# Barstar and an Antibody Fv: Reading the Interface One Substitution at a Time

The target is barstar, a bacterial protein.

Barstar sequence: MTNGSVPFKQVAIDASEIRDWPSFHAVFAKAFGFPDFYGRNMDAWIDSMTDLDDPSAGMSKVHSPPDGIVLVKVLNAKAFSKRCPEQYRALNDCSAFVNWRRLEQGSAPVLALSYHE

The binder is an antibody Fv, a VH paired with a VL, each numbered sequentially along its own chain.

Starting design: VH: DVQLQESGPSLVKPSQTLSLTCSVTGDVKKVYGASWIRKFPGNRLEYMGFVLYGGTSGYNPSLKSRISITRDTSKNQYYLDLNSVTTEDTATYYCANRRLTYWGQGTLVTVSA VL: DIVLTQSPATLSVTPGNSVSLSCRASQSVGAYLHWYQQKSHESPRLLIKYASKRLSGIPSRFSGSGSGTDFTLSINSVETEDFGMYFCQQVYIFPSTFGGGTKLEIK

Every structure and every outcome below is computed, a prediction drawn from a modelled interface; nothing here has been measured.

## VH CDR1: residues 32, 30 and 29

The first mutant changes VH tyrosine 32 to leucine. In the starting design, which is also the first working design, Tyr32 sits in CDR1 and its ring packs against barstar's Arg101 and Gln105.

The mutant is inferior by the score, so the starting design carries on. Leu32 still packs against the same two barstar residues, but elsewhere VH Arg99 loses its modelled salt bridge with barstar Asp51. Leucine is smaller than tyrosine and has no aromatic ring, which may make it a poorer partner for this surface.

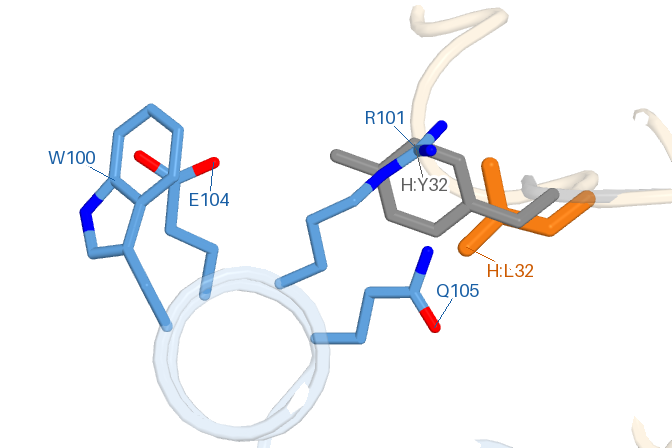
VH tyrosine 32 to leucine, with the old side chain in gray, the new one in orange and barstar's Trp100, Arg101, Glu104 and Gln105 in blue. In every panel, a dashed line is a polar contact in that particular model; only those that persist from model to model count as bonds in the text.

The next mutant changes VH lysine 30 to leucine. Lys30 is also in CDR1, where it only brushes barstar's Glu104 and Gln105.

By the score the two designs are level, and the working design is unchanged. Leu30 packs more firmly on Glu104 and Gln105, its backbone gains a hydrogen bond to Gln105, and VH Phe50 now packs on barstar Met59. The substitution also removes a positive charge close to an acidic residue, so the gains and that loss may roughly cancel.

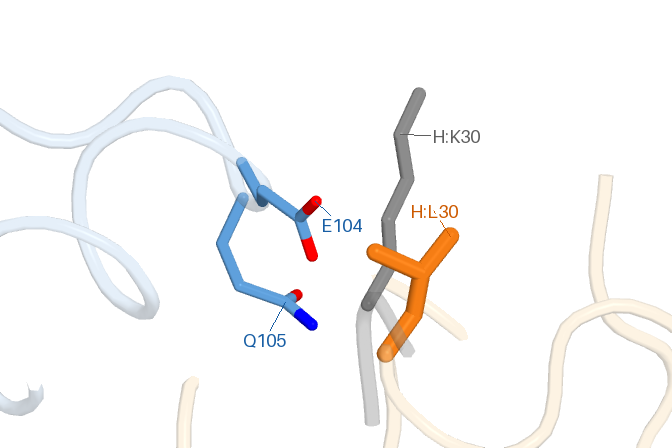
VH lysine 30 to leucine, shown beside barstar's Glu104 and Gln105.

One residue earlier, the third mutant changes VH lysine 29 to arginine. Lys29 has a light contact with barstar Glu104 in the working design.

This substitution is neither superior nor inferior by the score, and it is not carried forward. Arg29 does form a salt bridge with Glu104 in the model. Since lysine and arginine are both positively charged, either may suit this acidic neighbour about equally well.

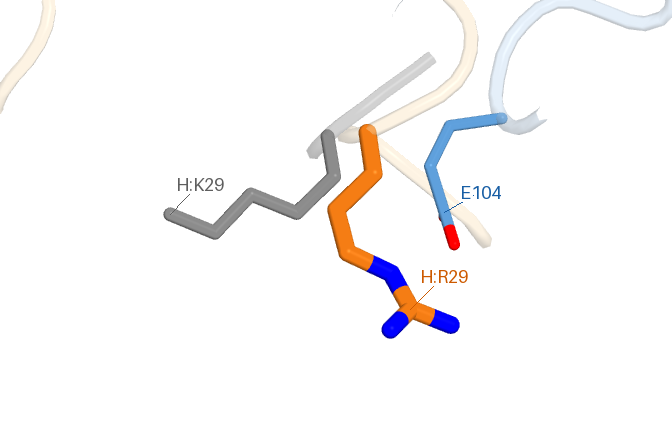
VH lysine 29 to arginine, facing barstar Glu104.

## VH CDR2, with one change in VL CDR3

Two substitutions come together in the next mutant: VH glycine 54 to leucine and VL tyrosine 92 to asparagine. Gly54, in VH CDR2, has no side chain to offer, but its backbone hydrogen-bonds to barstar Asp47. VL Tyr92, in CDR3, lies at the edge of the interface with slight contacts to barstar's Pro55 and Ser56.

The pair is inferior by the score, and the working design stays as it was. Leu54 packs on barstar's Asp43, Ile46 and Asp47, but the glycine's backbone hydrogen bond is gone. VL Asn92 keeps the same slight contacts. Around them, VH Phe50 gains packing on Ala57, Leu52 gains packing on Asp51, and Thr56 gains a backbone hydrogen bond to Asp47. Against that, Thr56 no longer packs on barstar Phe37, and VL Tyr50 loses one of its hydrogen bonds to Asp53. An oily leucine beside two aspartates is a plausible weakness, though this mutant alone cannot separate the two substitutions.

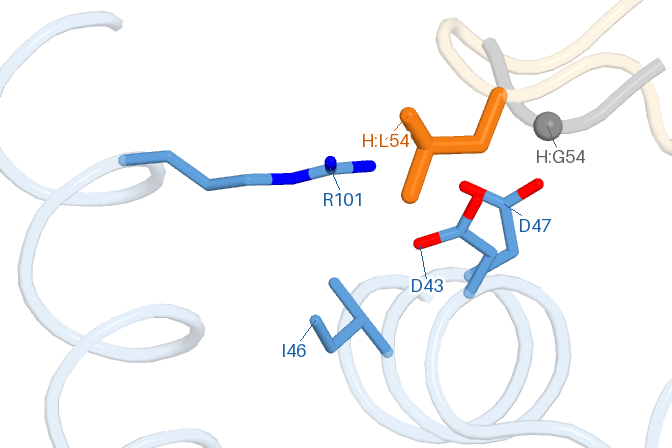
VH glycine 54 to leucine, with barstar's Asp43, Ile46, Asp47 and Arg101.

Next to it, VH tyrosine 53 becomes leucine. Tyr53 is in CDR2 but only grazes barstar's Asp47 and Arg101.

The mutant ties with the working design by the score, and the tyrosine stays. Leu53 has the same glancing contacts, while VH Lys30 picks up packing on barstar Glu104. With so little touching the target at position 53 before or after, a small effect is unsurprising.

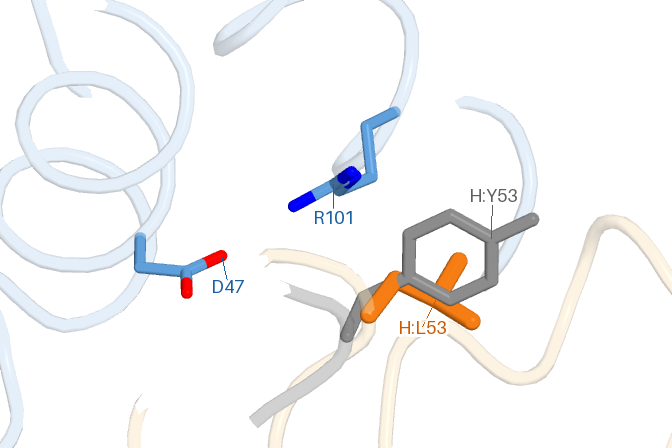
VH tyrosine 53 to leucine, near barstar's Asp47 and Arg101.

## The light chain: VL CDR2 and CDR3

On the light chain, lysine 53 is changed to glutamine. VL Lys53, in CDR2, packs on barstar Asp67 and forms a salt bridge with it.

The result is a draw by the score, and the working design keeps its lysine. Gln53 still packs on Asp67 and replaces the salt bridge with a hydrogen bond, while VL Tyr50 gains packing on Asp53. A polar, uncharged side chain can still pair with an aspartate, which may be why losing the charge costs little here.

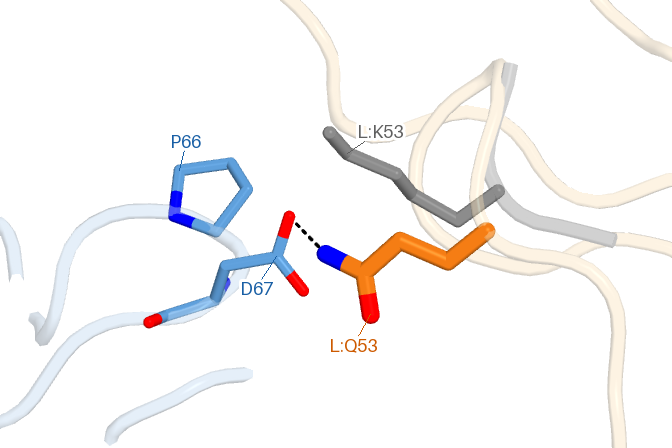
VL lysine 53 to glutamine, with barstar's Pro66 and Asp67.

The same loop holds VL tyrosine 50, now changed to serine. Tyr50 does several jobs in the working design: it hydrogen-bonds to barstar Asp53, both to the backbone and beyond it, and packs on Pro66.

This mutant is inferior by the score and is set aside. Ser50 has no lasting contact with barstar in the model. Serine can hydrogen-bond in principle, but it is much smaller than tyrosine, so it is probably too short to replace either the polar contacts or the packing.

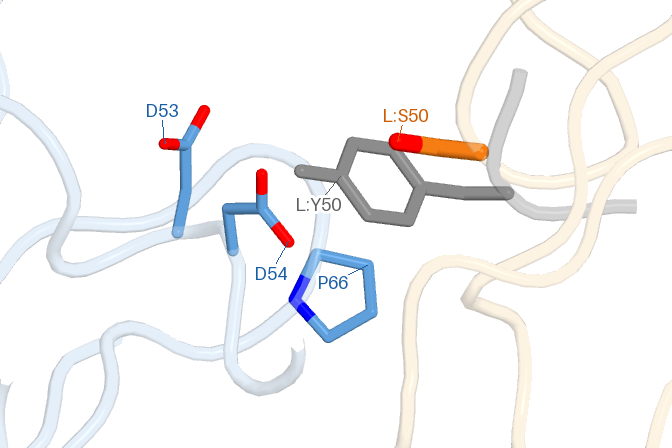
VL tyrosine 50 to serine, with barstar's Asp53, Asp54 and Pro66.

In CDR3, VL serine 96 becomes threonine. Ser96 makes only a faint contact with barstar Ser56.

The score puts the mutant on a par with the working design, which continues unchanged. Thr96 touches Ser56 just as lightly. The two side chains are both small and carry a hydroxyl, so the swap probably changes little that barstar can feel.

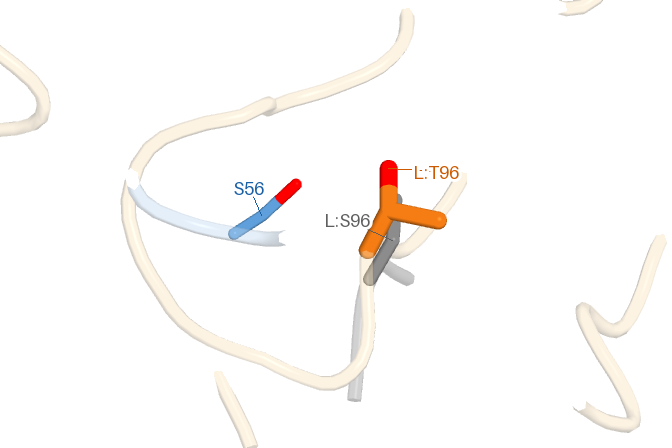
VL serine 96 to threonine, beside barstar Ser56.

## VH CDR1 to CDR3: residues 29, 54, 99 and 32

Another double mutant combines VH lysine 29 to arginine with VH glycine 54 to leucine. In the working design, Lys29 lightly touches barstar Glu104, and the Gly54 backbone hydrogen-bonds to Asp47.

Together they are inferior by the score, and neither is kept. Arg29 makes only slight contacts with Glu104 and Gln105, without a salt bridge this time. Leu54 again packs on Asp43, Ile46 and Asp47 in place of the glycine's hydrogen bond. VH Tyr32 gains a hydrogen bond to Glu104, and Thr56 gains both packing on and a hydrogen bond to Asp47, while VL Tyr50 loses a hydrogen bond to Asp53. Since arginine 29 alone made no difference, suspicion falls on leucine 54, whose apolar side chain again sits against acidic residues; the pair still does not prove it.

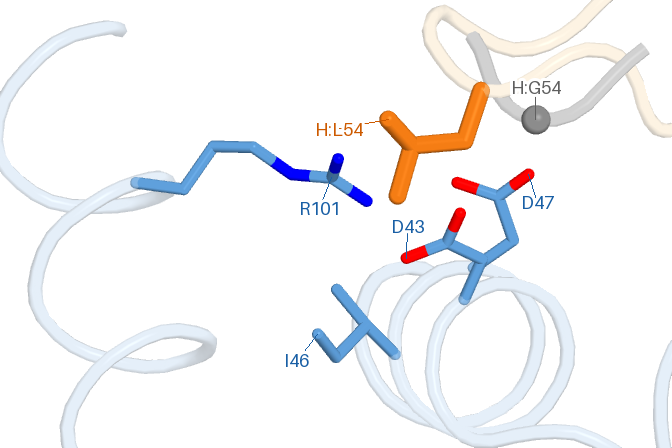
VH glycine 54 to leucine in the mutant that also carries lysine 29 to arginine, with barstar's Asp43, Ile46, Asp47 and Arg101.

In VH CDR3, arginine 99 is changed to tyrosine. Arg99 forms salt bridges with barstar's Asp51 and Asp53 and hydrogen-bonds to the backbone of Thr50, although it also lies near the like-charged Arg102.

The mutant is far inferior by the score, and the arginine remains. Tyr99 packs on barstar Gln105, and VL Phe94 gains packing on Ala57, but all of the arginine's salt bridges and its hydrogen bond vanish. Tyrosine has no positive charge to offer the two aspartates, the likeliest reason for so large a drop.

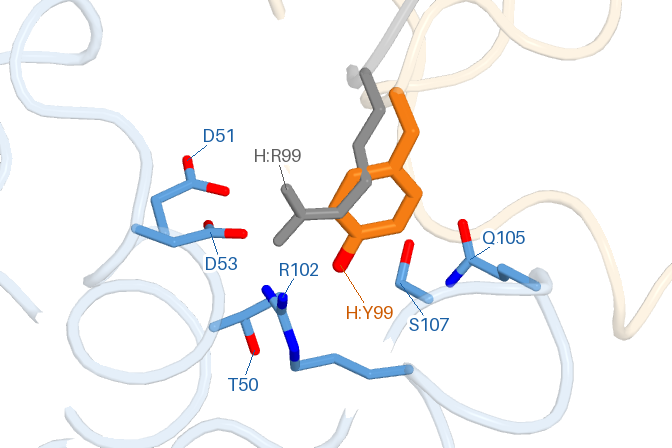
VH arginine 99 to tyrosine, among barstar's Thr50, Asp51, Asp53, Arg102, Gln105 and Ser107.

Back in CDR1, VH tyrosine 32 is changed to tryptophan. As before, the tyrosine packs on barstar's Arg101 and Gln105.

By the score there is nothing to choose between them, and the working design keeps tyrosine. Trp32 packs on Arg101 and Gln105, reaches Thr50 as well, and adds a hydrogen bond to Gln105. Leucine was inferior here and tryptophan is not, which suggests that an aromatic side chain matters more than the particular ring.

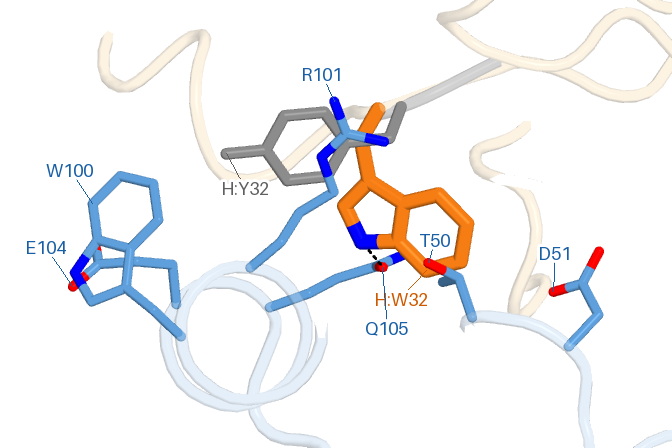
VH tyrosine 32 to tryptophan, with barstar's Thr50, Asp51, Trp100, Arg101, Glu104 and Gln105.

## VH CDR2: residues 52 to 58

In CDR2, VH leucine 52 becomes phenylalanine. Leu52 packs on barstar's Asp47 and Met59.

The mutant is superior by the score and becomes the working design. Phe52 keeps both contacts and adds Asp51. Nearby, VH Phe50 packs on Met59, and Thr56 gains hydrogen bonds to Asp47 from its backbone and its side chain; VH Arg99 gives up its hydrogen bond to the Thr50 backbone but keeps its salt bridges. The larger, aromatic side chain probably covers more of this surface.

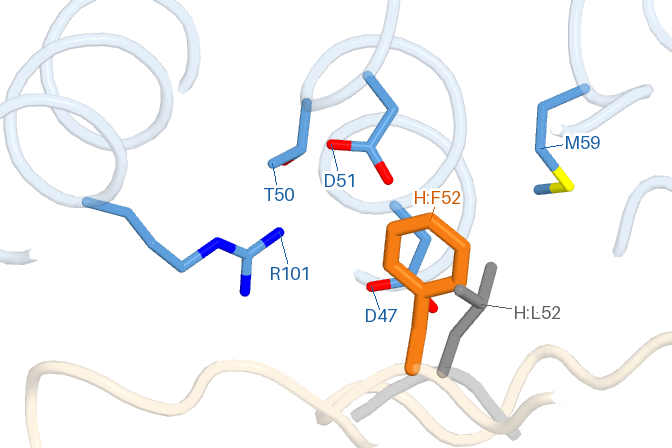
VH leucine 52 to phenylalanine, with barstar's Asp47, Thr50, Asp51, Met59 and Arg101.

With Phe52 in place, VH glycine 54 is changed to leucine by itself. The Gly54 backbone still hydrogen-bonds to barstar Asp47.

This mutant is far inferior by the score, so the working design keeps Phe52 and Gly54. Leu54 packs on Asp43, Ile46 and Asp47 once more, and VH Arg98 gains a salt bridge with Asp54. The losses are wider: the glycine's hydrogen bond, the VH Lys29 salt bridge with Glu104, the VH Tyr32 hydrogen bond to Asp51 and the Thr56 packing on Phe37. Here leucine is the only change, and its bulky, apolar side chain seems a poor trade for glycine beside these acids.

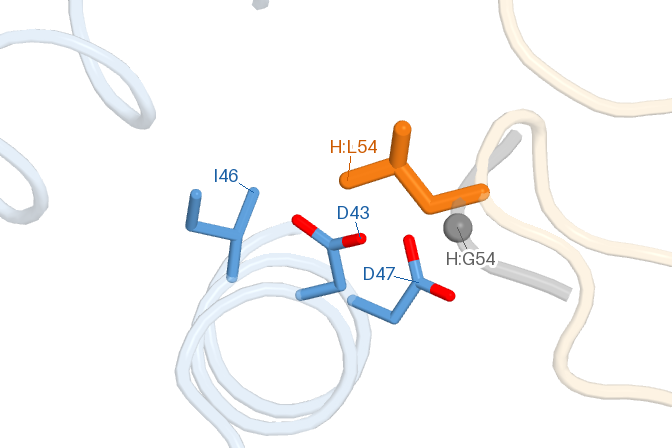
VH glycine 54 to leucine alongside Phe52, with barstar's Asp43, Ile46 and Asp47.

VH tyrosine 53 to leucine now returns, this time with Phe52 beside it. Tyr53 still only skims barstar's Asp47 and Arg101.

The mutant is superior by the score, and Leu53 joins Phe52 in the working design. Its own contacts remain as slight as the tyrosine's. The one new interaction is a backbone hydrogen bond from VH Gly55 to Asp47. The contacts at position 53 do not explain the gain, and the same substitution was neutral before Phe52 was present.

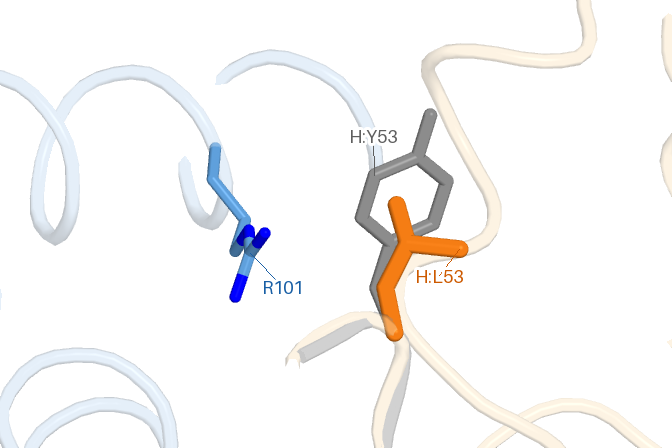
VH tyrosine 53 to leucine alongside Phe52, near barstar Arg101.

The next mutant pairs VH glycine 58 to asparagine with VL tyrosine 92 to asparagine. Gly58, at the far end of CDR2, has no lasting contact with barstar, and VL Tyr92 lightly touches Pro55 and Ser56.

Together they are superior by the score, and both enter the working design. VH Asn58 packs on barstar Phe37, and its side chain hydrogen-bonds to the backbone of Ala57. VL Asn92 touches barstar no more than the tyrosine did. VH Phe50 also gains packing on Ala57, Phe52 on Thr50, and VL Phe94 on Gly58. A polar side chain where glycine had none is a likely contributor, but the two substitutions were not tested apart.

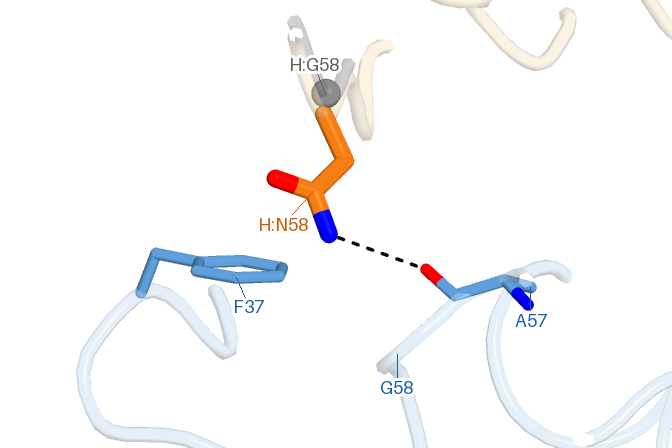
VH glycine 58 to asparagine, with barstar's Phe37, Ala57 and Gly58.

## The resulting design

The best design overall carries VH Phe52, Leu53 and Asn58 with VL Asn92. It is far superior to the starting design by the score, and its modelled interface is predicted with confidence. Whether it binds in reality is unknown.

Final design: VH: DVQLQESGPSLVKPSQTLSLTCSVTGDVKKVYGASWIRKFPGNRLEYMGFVFLGGTSNYNPSLKSRISITRDTSKNQYYLDLNSVTTEDTATYYCANRRLTYWGQGTLVTVSA VL: DIVLTQSPATLSVTPGNSVSLSCRASQSVGAYLHWYQQKSHESPRLLIKYASKRLSGIPSRFSGSGSGTDFTLSINSVETEDFGMYFCQQVNIFPSTFGGGTKLEIK

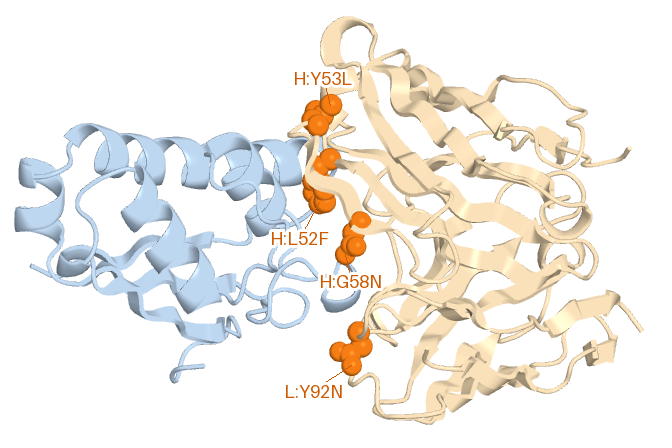
The whole final complex, with barstar in pale blue, the Fv in pale orange and the side chains that differ from the starting design as orange spheres.

## What barstar wants from this binder

This face of barstar is rich in acidic residues, and the predictions favor meeting them with positive charge at the centre. VH Arg99 is the clearest case: keep arginine there, facing Asp51 and Asp53, because tyrosine is predicted to be much worse. VH Arg98 also forms salt bridges with Asp51 and Asp54 in the final model, but no substitution tested it.

Charge is not equally important everywhere. Lysine and arginine score alike at VH 29, near Glu104. Leucine is tolerated at VH 30, and glutamine can stand in for lysine at VL 53 opposite Asp67.

Aromatic side chains are favored at two VH positions. At 32, tyrosine or tryptophan serves better than leucine; at 52, phenylalanine improves on leucine by the score. On the light chain, VL Tyr50 is worth keeping for its contacts with Asp53 and Pro66, which serine does not replace.

VH 54 should stay glycine rather than become leucine. Leucine there gains packing in every model, yet every mutant carrying it is inferior, including the one where it is the only change. More contact is not automatically better contact.

At the edges, the advice is more tentative. Leucine at VH 53 is favored only once Phe52 is present, for reasons the contacts leave open. Asparagine at VH 58 offers useful new contacts with Phe37 and Ala57, but its benefit was seen only together with VL Asn92. Threonine for serine at VL 96 makes no predicted difference.